# A nanobody against a death-on-curing family toxin

The target, a type II toxin-antitoxin toxin from Gammaproteobacteria: MNYVLLSVDHVIAVHDYILDTHELQGFAGGKSLDGALGRVENRLNYGLIQDVYSLAASYAAAISQARCFNDGNKRTAFQVMDLLLELNNASMDWEIESVGQKIIMLAQTKIDEEEFANWLRKEATKRSS

The starting binder, a nanobody: QVQLVESGGGLVQPGGSLRLSCAASGFTNRPYALGWFRQDPGKEREFVAALNWKGDSTAYADSVKGRFTISRDNAKNTLYLQMNNPKPEDTAVYYCARIVGPILNPADYLKIYWGQGTQVTVSS

Computed backbone of the complex, before any changes:
């Protein structure tokens, strides 16, 4: 697998960019972004990432569920996922309300990574042809 | 698609000034940064300066700090590099760059879209 991956520093840069000036920057106490992204690497190492959509879903789940930042965890999860897809030649044209709802469901573990990845695959085919 | 068109290059005397412009089009609402690199023949491109498109953060190479200023005009979708007090070692082809993601540290850049370049020559 030859995916372009995102590091801790990449995720922090995205997070800092999307925050409003009055929101709390920085990390929530006792939370590790390194740990959250380590989950993605483990899934890659054990062959659980089938394609770029599984990879994107794994990043979105890791960031939204670990809640490593004081504010903006769901927005960061979306923007990191979107950036990952772009870097791996799989850019998406989102309907913002739809992706927002799915990110919320993923963060709340109402859907799992594979169900979220399947949704991404369906979205990717909507505008082809 | 991304298009970057540089202008404003040319001959400048040491101690003078020159302003480079980069007209950028094909933007999306995705987070990104814009920057300037430069290149001597036979060498890799060298980072000069970058800003995120929000305009609230900038980064500069040590060799240009205090002399060059990166800025933007959001209404014109234009990036600038103001080159004050240029030195002979600033002679290079200068490239406008769009950096995928709002990343300012060149060690972390993942993908860059390049302009065509504009020659700057600082004659002593």
């Amino acid at each position: 697998m030859n995916y372009v991956l995102l590091s801790v520093d990449h995720v922090i840069a995205v997070h800092d960019y999307i925050l409003d000036t009055h929101e709390l920057q920085g990390f929530a106490g006792g939370k590790s972004l390194d740990g959250a992204l380590g989950r993605v690497e483990n899934r890659l190492n054990y062959g659980l990432i089938q394609d770029v959509y599984s990879l994107a879903a794994s990043y979105a789940a890791a960031i939204s569920q670990a809640r490593c930042f004081n504010d903006g965890n769901k927005r960061t999860a979306f923007q990191v996922m979107d950036l990952l897809l772009e870097l791996n030649n799989a850019s998406m044209d989102w309907e913002i309300e739809s992706v927002g709802q799915k990110i919320i469901m993923l963060a709340q573990t109402k859907i799992d990574e594979e169900e979220f990845a399947n949704w991404l695959r369906k979205e990717a085919t909507k505008r082809s042809s | 698609q991304v298009q970057l068109v540089e202008s404003g290059g040319g001959l400048v005397q040491p101690g003078g000034s020159l302003r480079l412009s980069c007209a950028a089009s094909g933007f999306t609402n995705r987070p990104y940064a814009l920057g300037w690199f430069r290149q001597d023949p036979g060498k890799e491109r060298e980072f000069v300066a970058a800003l995120n498109w929000k305009g609230d953060s900038t980064a500069y190479a040590d060799s240009v700090k205090g002399r060059f200023t990166i800025s933007r005009d959001n209404a014109k979708n234009t990036l600038y590099l103001q080159m004050n007090n240029p030195k002979p070692e600033d002679t290079a082809v200068y490239y406008c760059a769009r950096i995928v993601g709002p990343i300012l540290n060149p060690a972390d850049y993942l993908k860059i879209y390049w302009g065509q370049g504009t020659q700057v020559t600082v004659s002593s």

The site was largely helical. Target His10, Ala13, Val14 and Tyr17 formed one stretch, while another mixed greasy Leu83 and Leu87 with acidic Asp82 and Glu86. The binder's CDR3 loop spanned both, with CDR1 and CDR2 gathered near Tyr17. Numbering runs sequentially along each chain, without an antibody scheme.

All structures and binding effects here are model predictions, and experiments might show otherwise. Each mutant was built on, and compared with, the best design so far, the incumbent. Mutations always refer to the binder.

## CDR3 and its neighbouring loops

Phenylalanine in place of Val100 was predicted to bind far more loosely than the incumbent. Valine had rested against target Glu86 and Leu87, whereas the mutant could not be placed reliably. The ring was probably too bulky for that space.

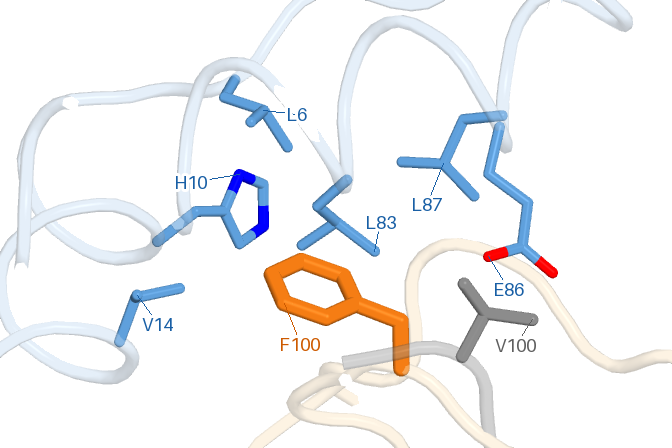
Phenylalanine in place of Val100 near target Glu86 and Leu87, with the old side chain gray, the new one orange and target residues blue. Throughout, dashed lines are the polar contacts of just the one model drawn; the description keeps to bonds found in a majority of the models.

With leucine in place of Gly101 and isoleucine in place of Lys111, predicted affinity fell. The glycine had only grazed target Leu83, and the lysine Leu87 and Asn89. Extra hydrophobic surface might have suited those leucines, but no dependable binding mode emerged, and neither mutation could be singled out.

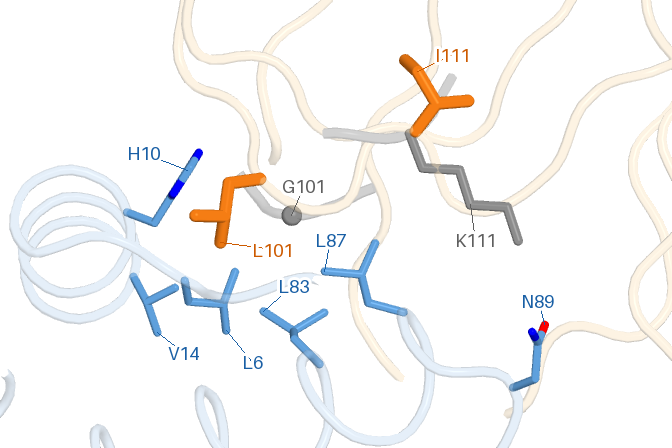
Leucine in place of Gly101 and isoleucine in place of Lys111, with target Leu83, Leu87 and Asn89.

Tyrosine in place of Leu110 made the modelled binder much less sticky. Leucine had nestled among target Val4, His10 and Leu87, and the mutant's position was uncertain. A rigid ring with a polar tip may have fitted this mostly greasy recess poorly.

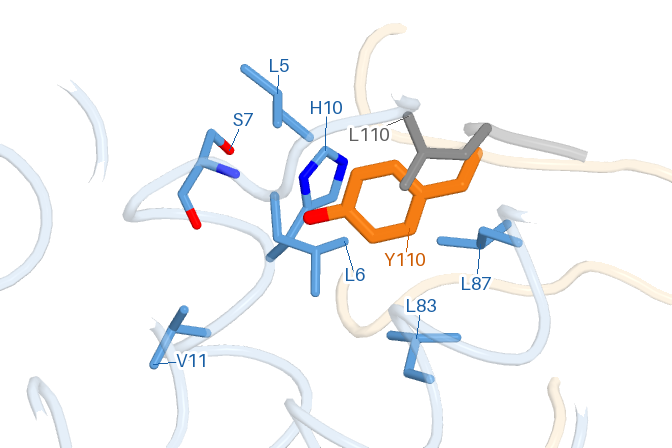
Tyrosine in place of Leu110, overlaid on the incumbent's pose near target Leu6, His10 and Leu87.

Arginine in place of Lys54 was expected to bind far more weakly. Lysine had lain against target Tyr17 and hydrogen-bonded to the backbone of Tyr17 and Leu19. Arginine kept the charge but gave no trustworthy complex, suggesting that its broad, flat tip could not stand in for the compact amine.

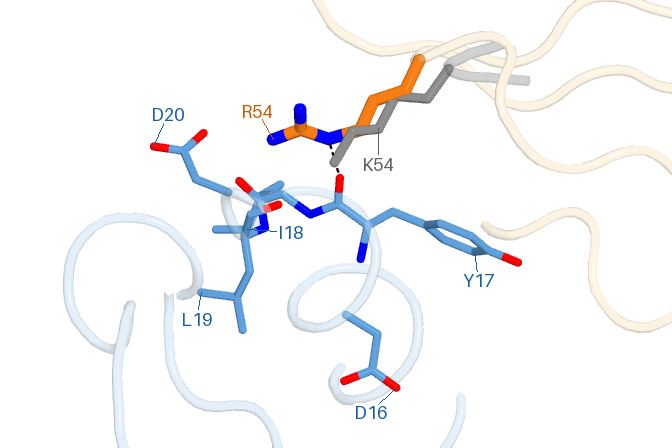
Arginine in place of Lys54, beside target Tyr17, Ile18 and Leu19.

When leucine went in place of both Ile103 and Asp108, predicted affinity held. Leu103 met target His10 just as isoleucine had. Leu108 removed a negative charge near target Asp9, leaned on Asp9 and His10, and kept the backbone hydrogen bond to His10. These apparent gains brought no clear benefit, so the incumbent stayed.

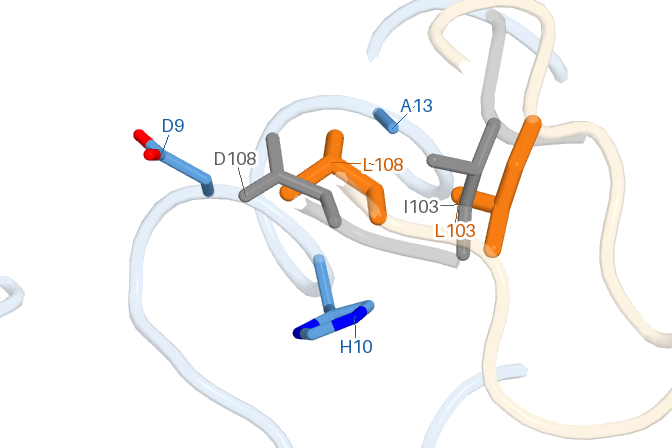
Leucine in place of Ile103 and Asp108, with target Asp9, His10 and Ala13.

Asparagine in place of Gly101, with phenylalanine in place of Tyr113, left the binder far less sticky in the model. The original residues had merely brushed target Leu83 and Glu86 respectively, and the mutant found no convincing pose. Such light contacts explained little, though glycine may have allowed a backbone shape that the loop needed.

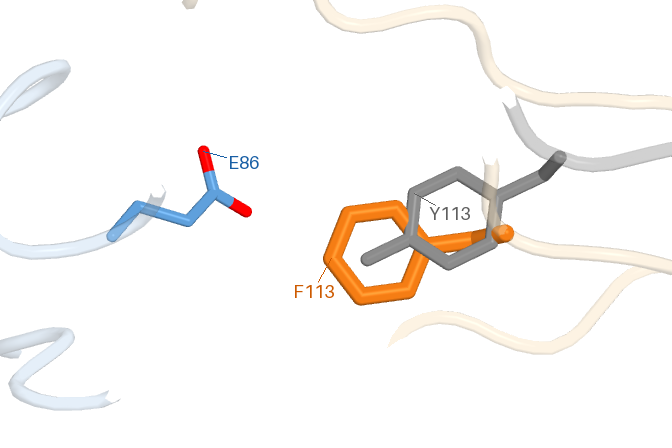
Phenylalanine in place of Tyr113, near target Glu86.

Methionine in place of Arg30, with lysine in place of Asp108, was predicted to be much looser. Arginine had formed a salt bridge with target Asp82 and a hydrogen bond to the Met92 backbone, neither of which methionine's side chain could reproduce. Lysine might have complemented target Asp9, but the complex was too uncertain to separate the effects.

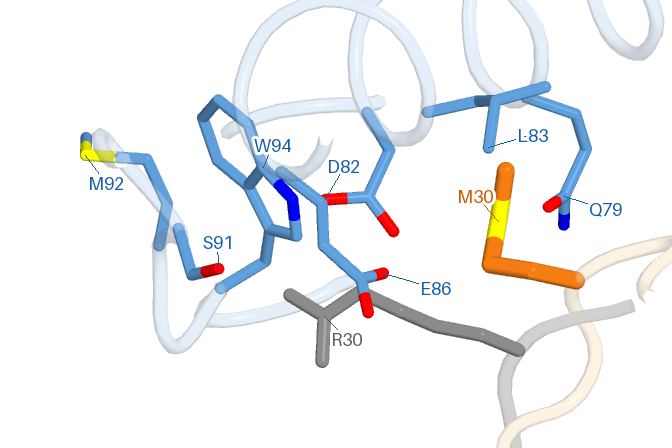
Methionine in place of Arg30, with target Asp82, Glu86 and Met92.

With arginine in place of Lys54 and serine in place of Ile103, computed affinity dropped sharply. The old contacts with target Tyr17, Leu19 and His10 gave way to an unresolved binding mode. Since the arginine had done similar damage alone, little could be learned about serine.

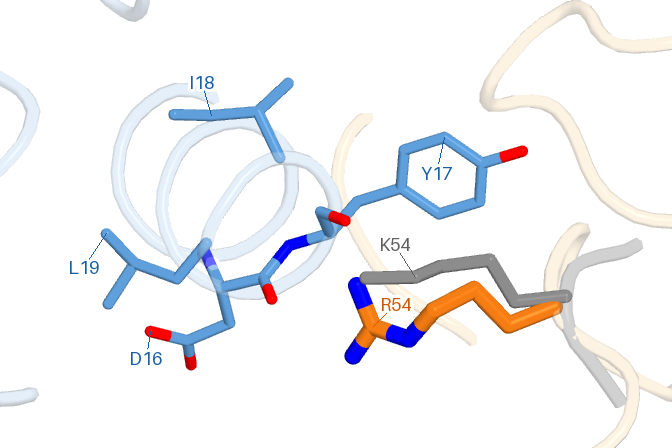
Arginine in place of Lys54, overlaid on the incumbent's pose beside target Tyr17 and Leu19.

Leucine in place of Pro102 and glutamate in place of Leu110 rendered the modelled binder far less sticky. Proline had sat against target Val14 and Tyr17, and the mutant lacked a credible pose. Either releasing proline's backbone constraint or putting a charge near target Val4 and Leu87 could have been responsible.

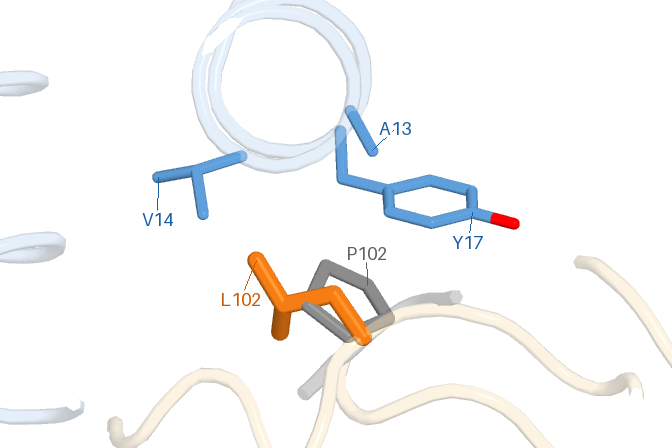
Leucine in place of Pro102, with target Ala13, Val14 and Tyr17.

## CDR3 around His10 and Leu87

Phenylalanine in place of Ile103 was predicted to bind far more tightly. Isoleucine had packed only against target His10, while the ring also reached Ala13, Val14 and Leu83, apparently filling a hydrophobic hollow between the helical stretches. Binder Asp108 also no longer sat close to the like charge of target Asp9. This mutant became the incumbent.

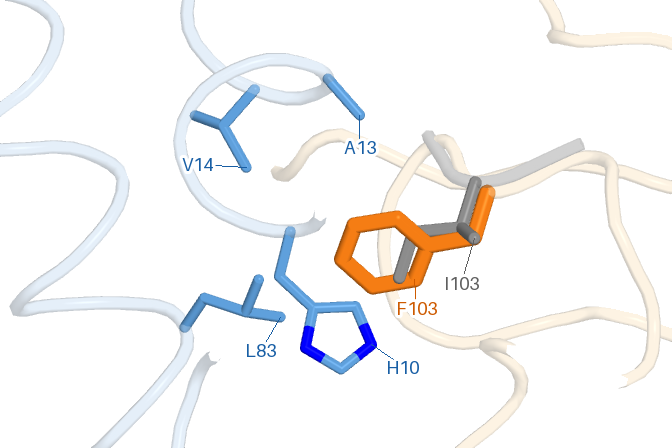
Phenylalanine in place of Ile103, among target His10, Ala13, Val14 and Leu83.

When leucine alone was put in place of Asp108, predicted affinity stayed about level. It added packing against target His10 and retained the backbone hydrogen bond. Because that bond did not require a particular side chain, the swap may have mattered little. The incumbent kept its aspartate.

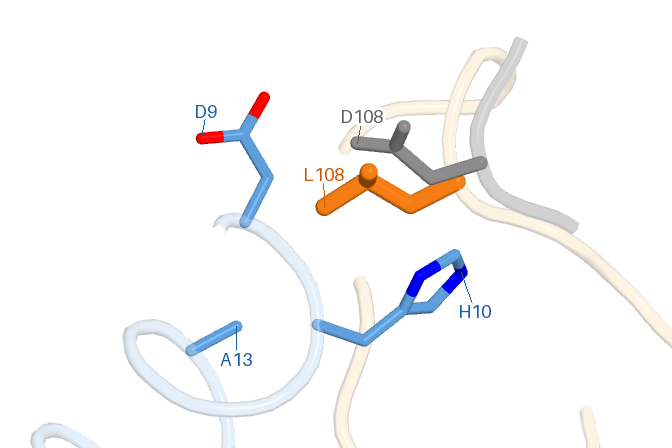
Leucine in place of Asp108, near target Asp9 and His10.

Proline in place of Val100, together with leucine in place of Asp108, made the binder stickier in the model. Proline kept valine's contacts with target Glu86 and Leu87, and Leu108 packed against Asp9 and His10, although binder Arg30 lost a salt bridge the incumbent had made with Glu86. As leucine alone had been neutral, proline was the likelier contributor, perhaps by stiffening the loop. Both mutations were carried forward.

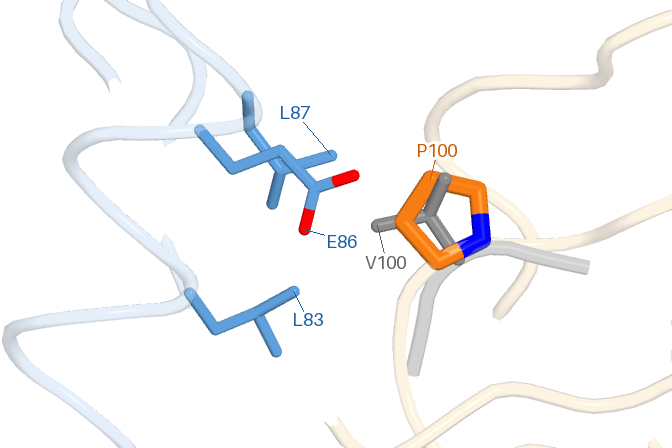
Proline in place of Val100, with target Leu83, Glu86 and Leu87.

Leucine in place of Pro100, with aspartate back in place of Leu108, was expected to be far looser. Leu100 additionally reached target Leu83, but Asp108 kept only its backbone bond. Elsewhere, binder Leu110 lost its packing on target Val4, and binder Lys111 its packing on Leu87. The larger residue at 100 may have displaced the loop, though the paired mutation left this unproven.

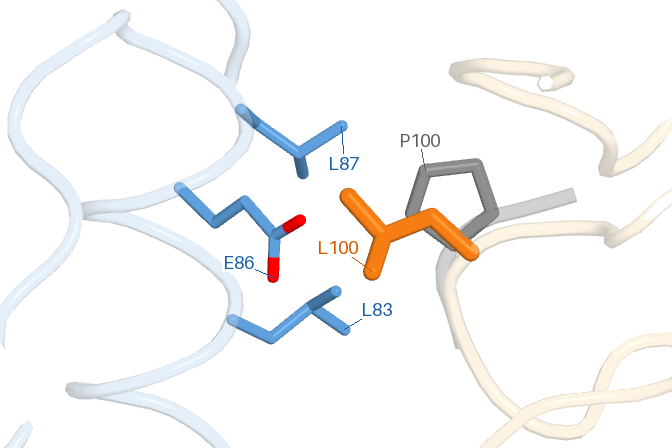
Leucine in place of Pro100, with target Leu83, Glu86 and Leu87.

## The loops around Tyr17

With isoleucine in place of Pro31 and arginine in place of Trp53, predicted affinity rose. Isoleucine met target Tyr17 and Gln79 as proline had, and arginine, like tryptophan, scarcely reached Tyr17. Binder Arg30 lost its packing against target Asp82 but kept the salt bridge. The contacts did not explain the gain or assign it to either mutation. Both entered the incumbent.

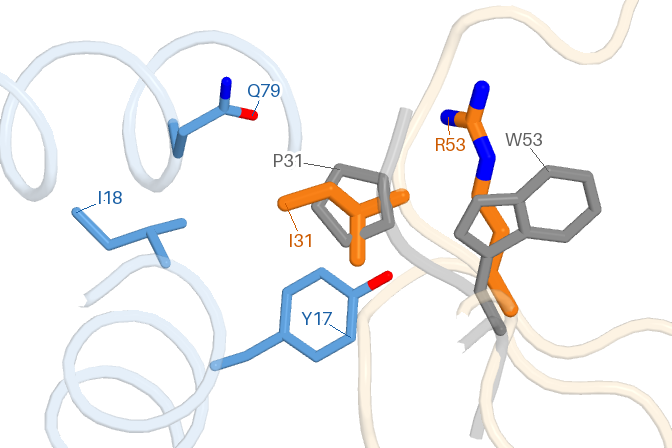
Isoleucine in place of Pro31 and arginine in place of Trp53, with target Tyr17, Ile18 and Gln79.

Serine in place of Arg30 and phenylalanine in place of Ile31 left the modelled binder less sticky. The ring added target Ile18 to its contacts, but serine offered just a hydrogen bond to Asp82, forfeiting the salt bridge and the bond to the Met92 backbone. Those losses plausibly outweighed the extra packing.

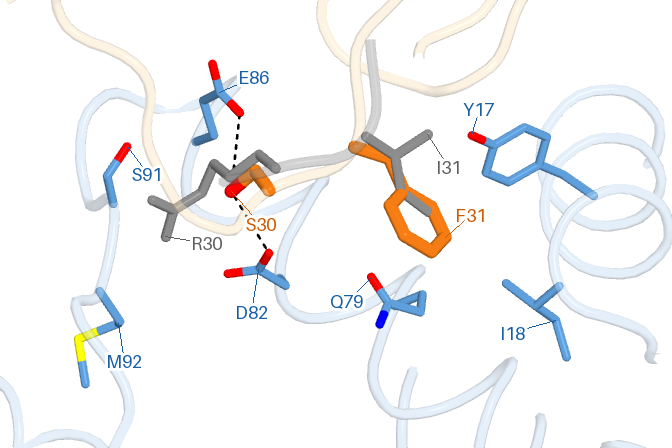
Serine in place of Arg30 and phenylalanine in place of Ile31, with target Tyr17, Ile18, Asp82 and Met92.

Tyrosine in place of both Arg30 and Gly101 was predicted to bind far more weakly, and no reliable complex formed. One mutation removed the charge facing target Asp82, while the other put a large ring where glycine had skimmed Leu83. Either could have disrupted the fit.

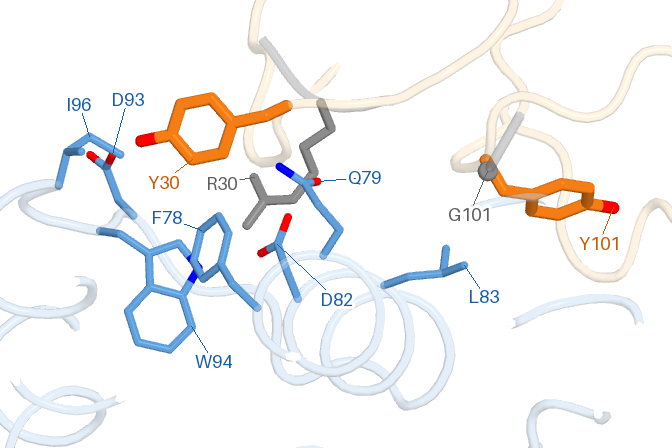
Tyrosine in place of Arg30 and Gly101, with target Gln79, Asp82 and Leu83.

When asparagine went in place of Lys54 and valine in place of Phe103, computed affinity fell steeply. Asparagine still lay against target Tyr17 and hydrogen-bonded to it, though no longer to its backbone. Valine hardly reached His10 and Ala13 and lost Val14 and Leu83. Emptying that hollow was a likely cost, but asparagine may have contributed.

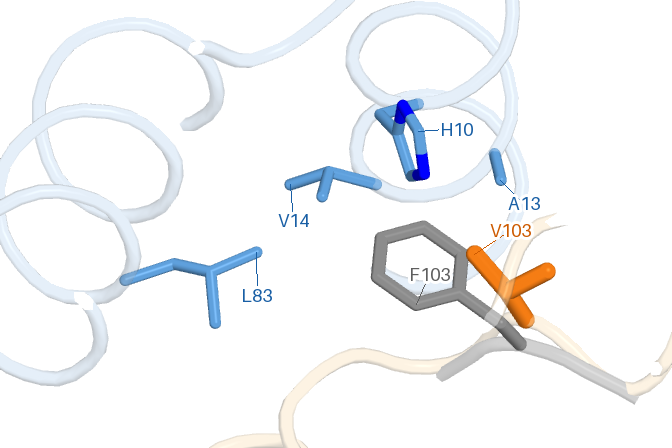
Valine in place of Phe103, with target His10, Ala13, Val14 and Leu83.

## What the target wants from a binder

The best design carried Ile31, Arg53, Pro100, Phe103 and Leu108, and was predicted to bind far more tightly than the start, with a confidently modelled interface.

Its sequence was: QVQLVESGGGLVQPGGSLRLSCAASGFTNRIYALGWFRQDPGKEREFVAALNRKGDSTAYADSVKGRFTISRDNAKNTLYLQMNNPKPEDTAVYYCARIPGPFLNPALYLKIYWGQGTQVTVSS

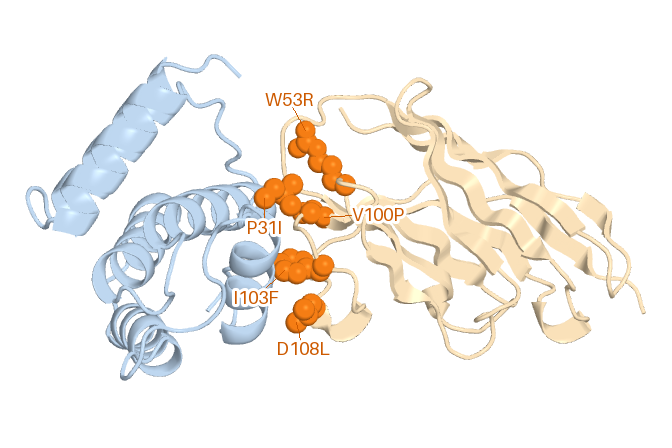
The whole final complex, with the target pale blue, the binder pale orange and side chains that differ from the start as orange spheres.

The predictions favored a hydrophobic CDR3 core. The clearest preference was for phenylalanine at binder position 103, against target His10, Ala13, Val14 and Leu83. Around it they favored compact proline at 100 against Glu86 and Leu87, and leucine at 110 among Val4, His10 and Leu87. Gly101 and Pro102 seemed worth keeping, although they were changed only in pairs of mutations. Position 108 accepted aspartate or leucine.

Around that core, the favored design placed binder Arg30 at target Asp82 and Lys54 at the Tyr17 backbone, with Ile31 and Asn52 also against Tyr17. Its untested Arg98 paired with target Glu86, and Lys111 hydrogen-bonded to Asn89.

The predictions argued against phenylalanine at 100, tyrosine at 110 and arginine at 54. Less directly, they discouraged leucine at 100, a small residue at 103, a charge at 110 and giving up Arg30.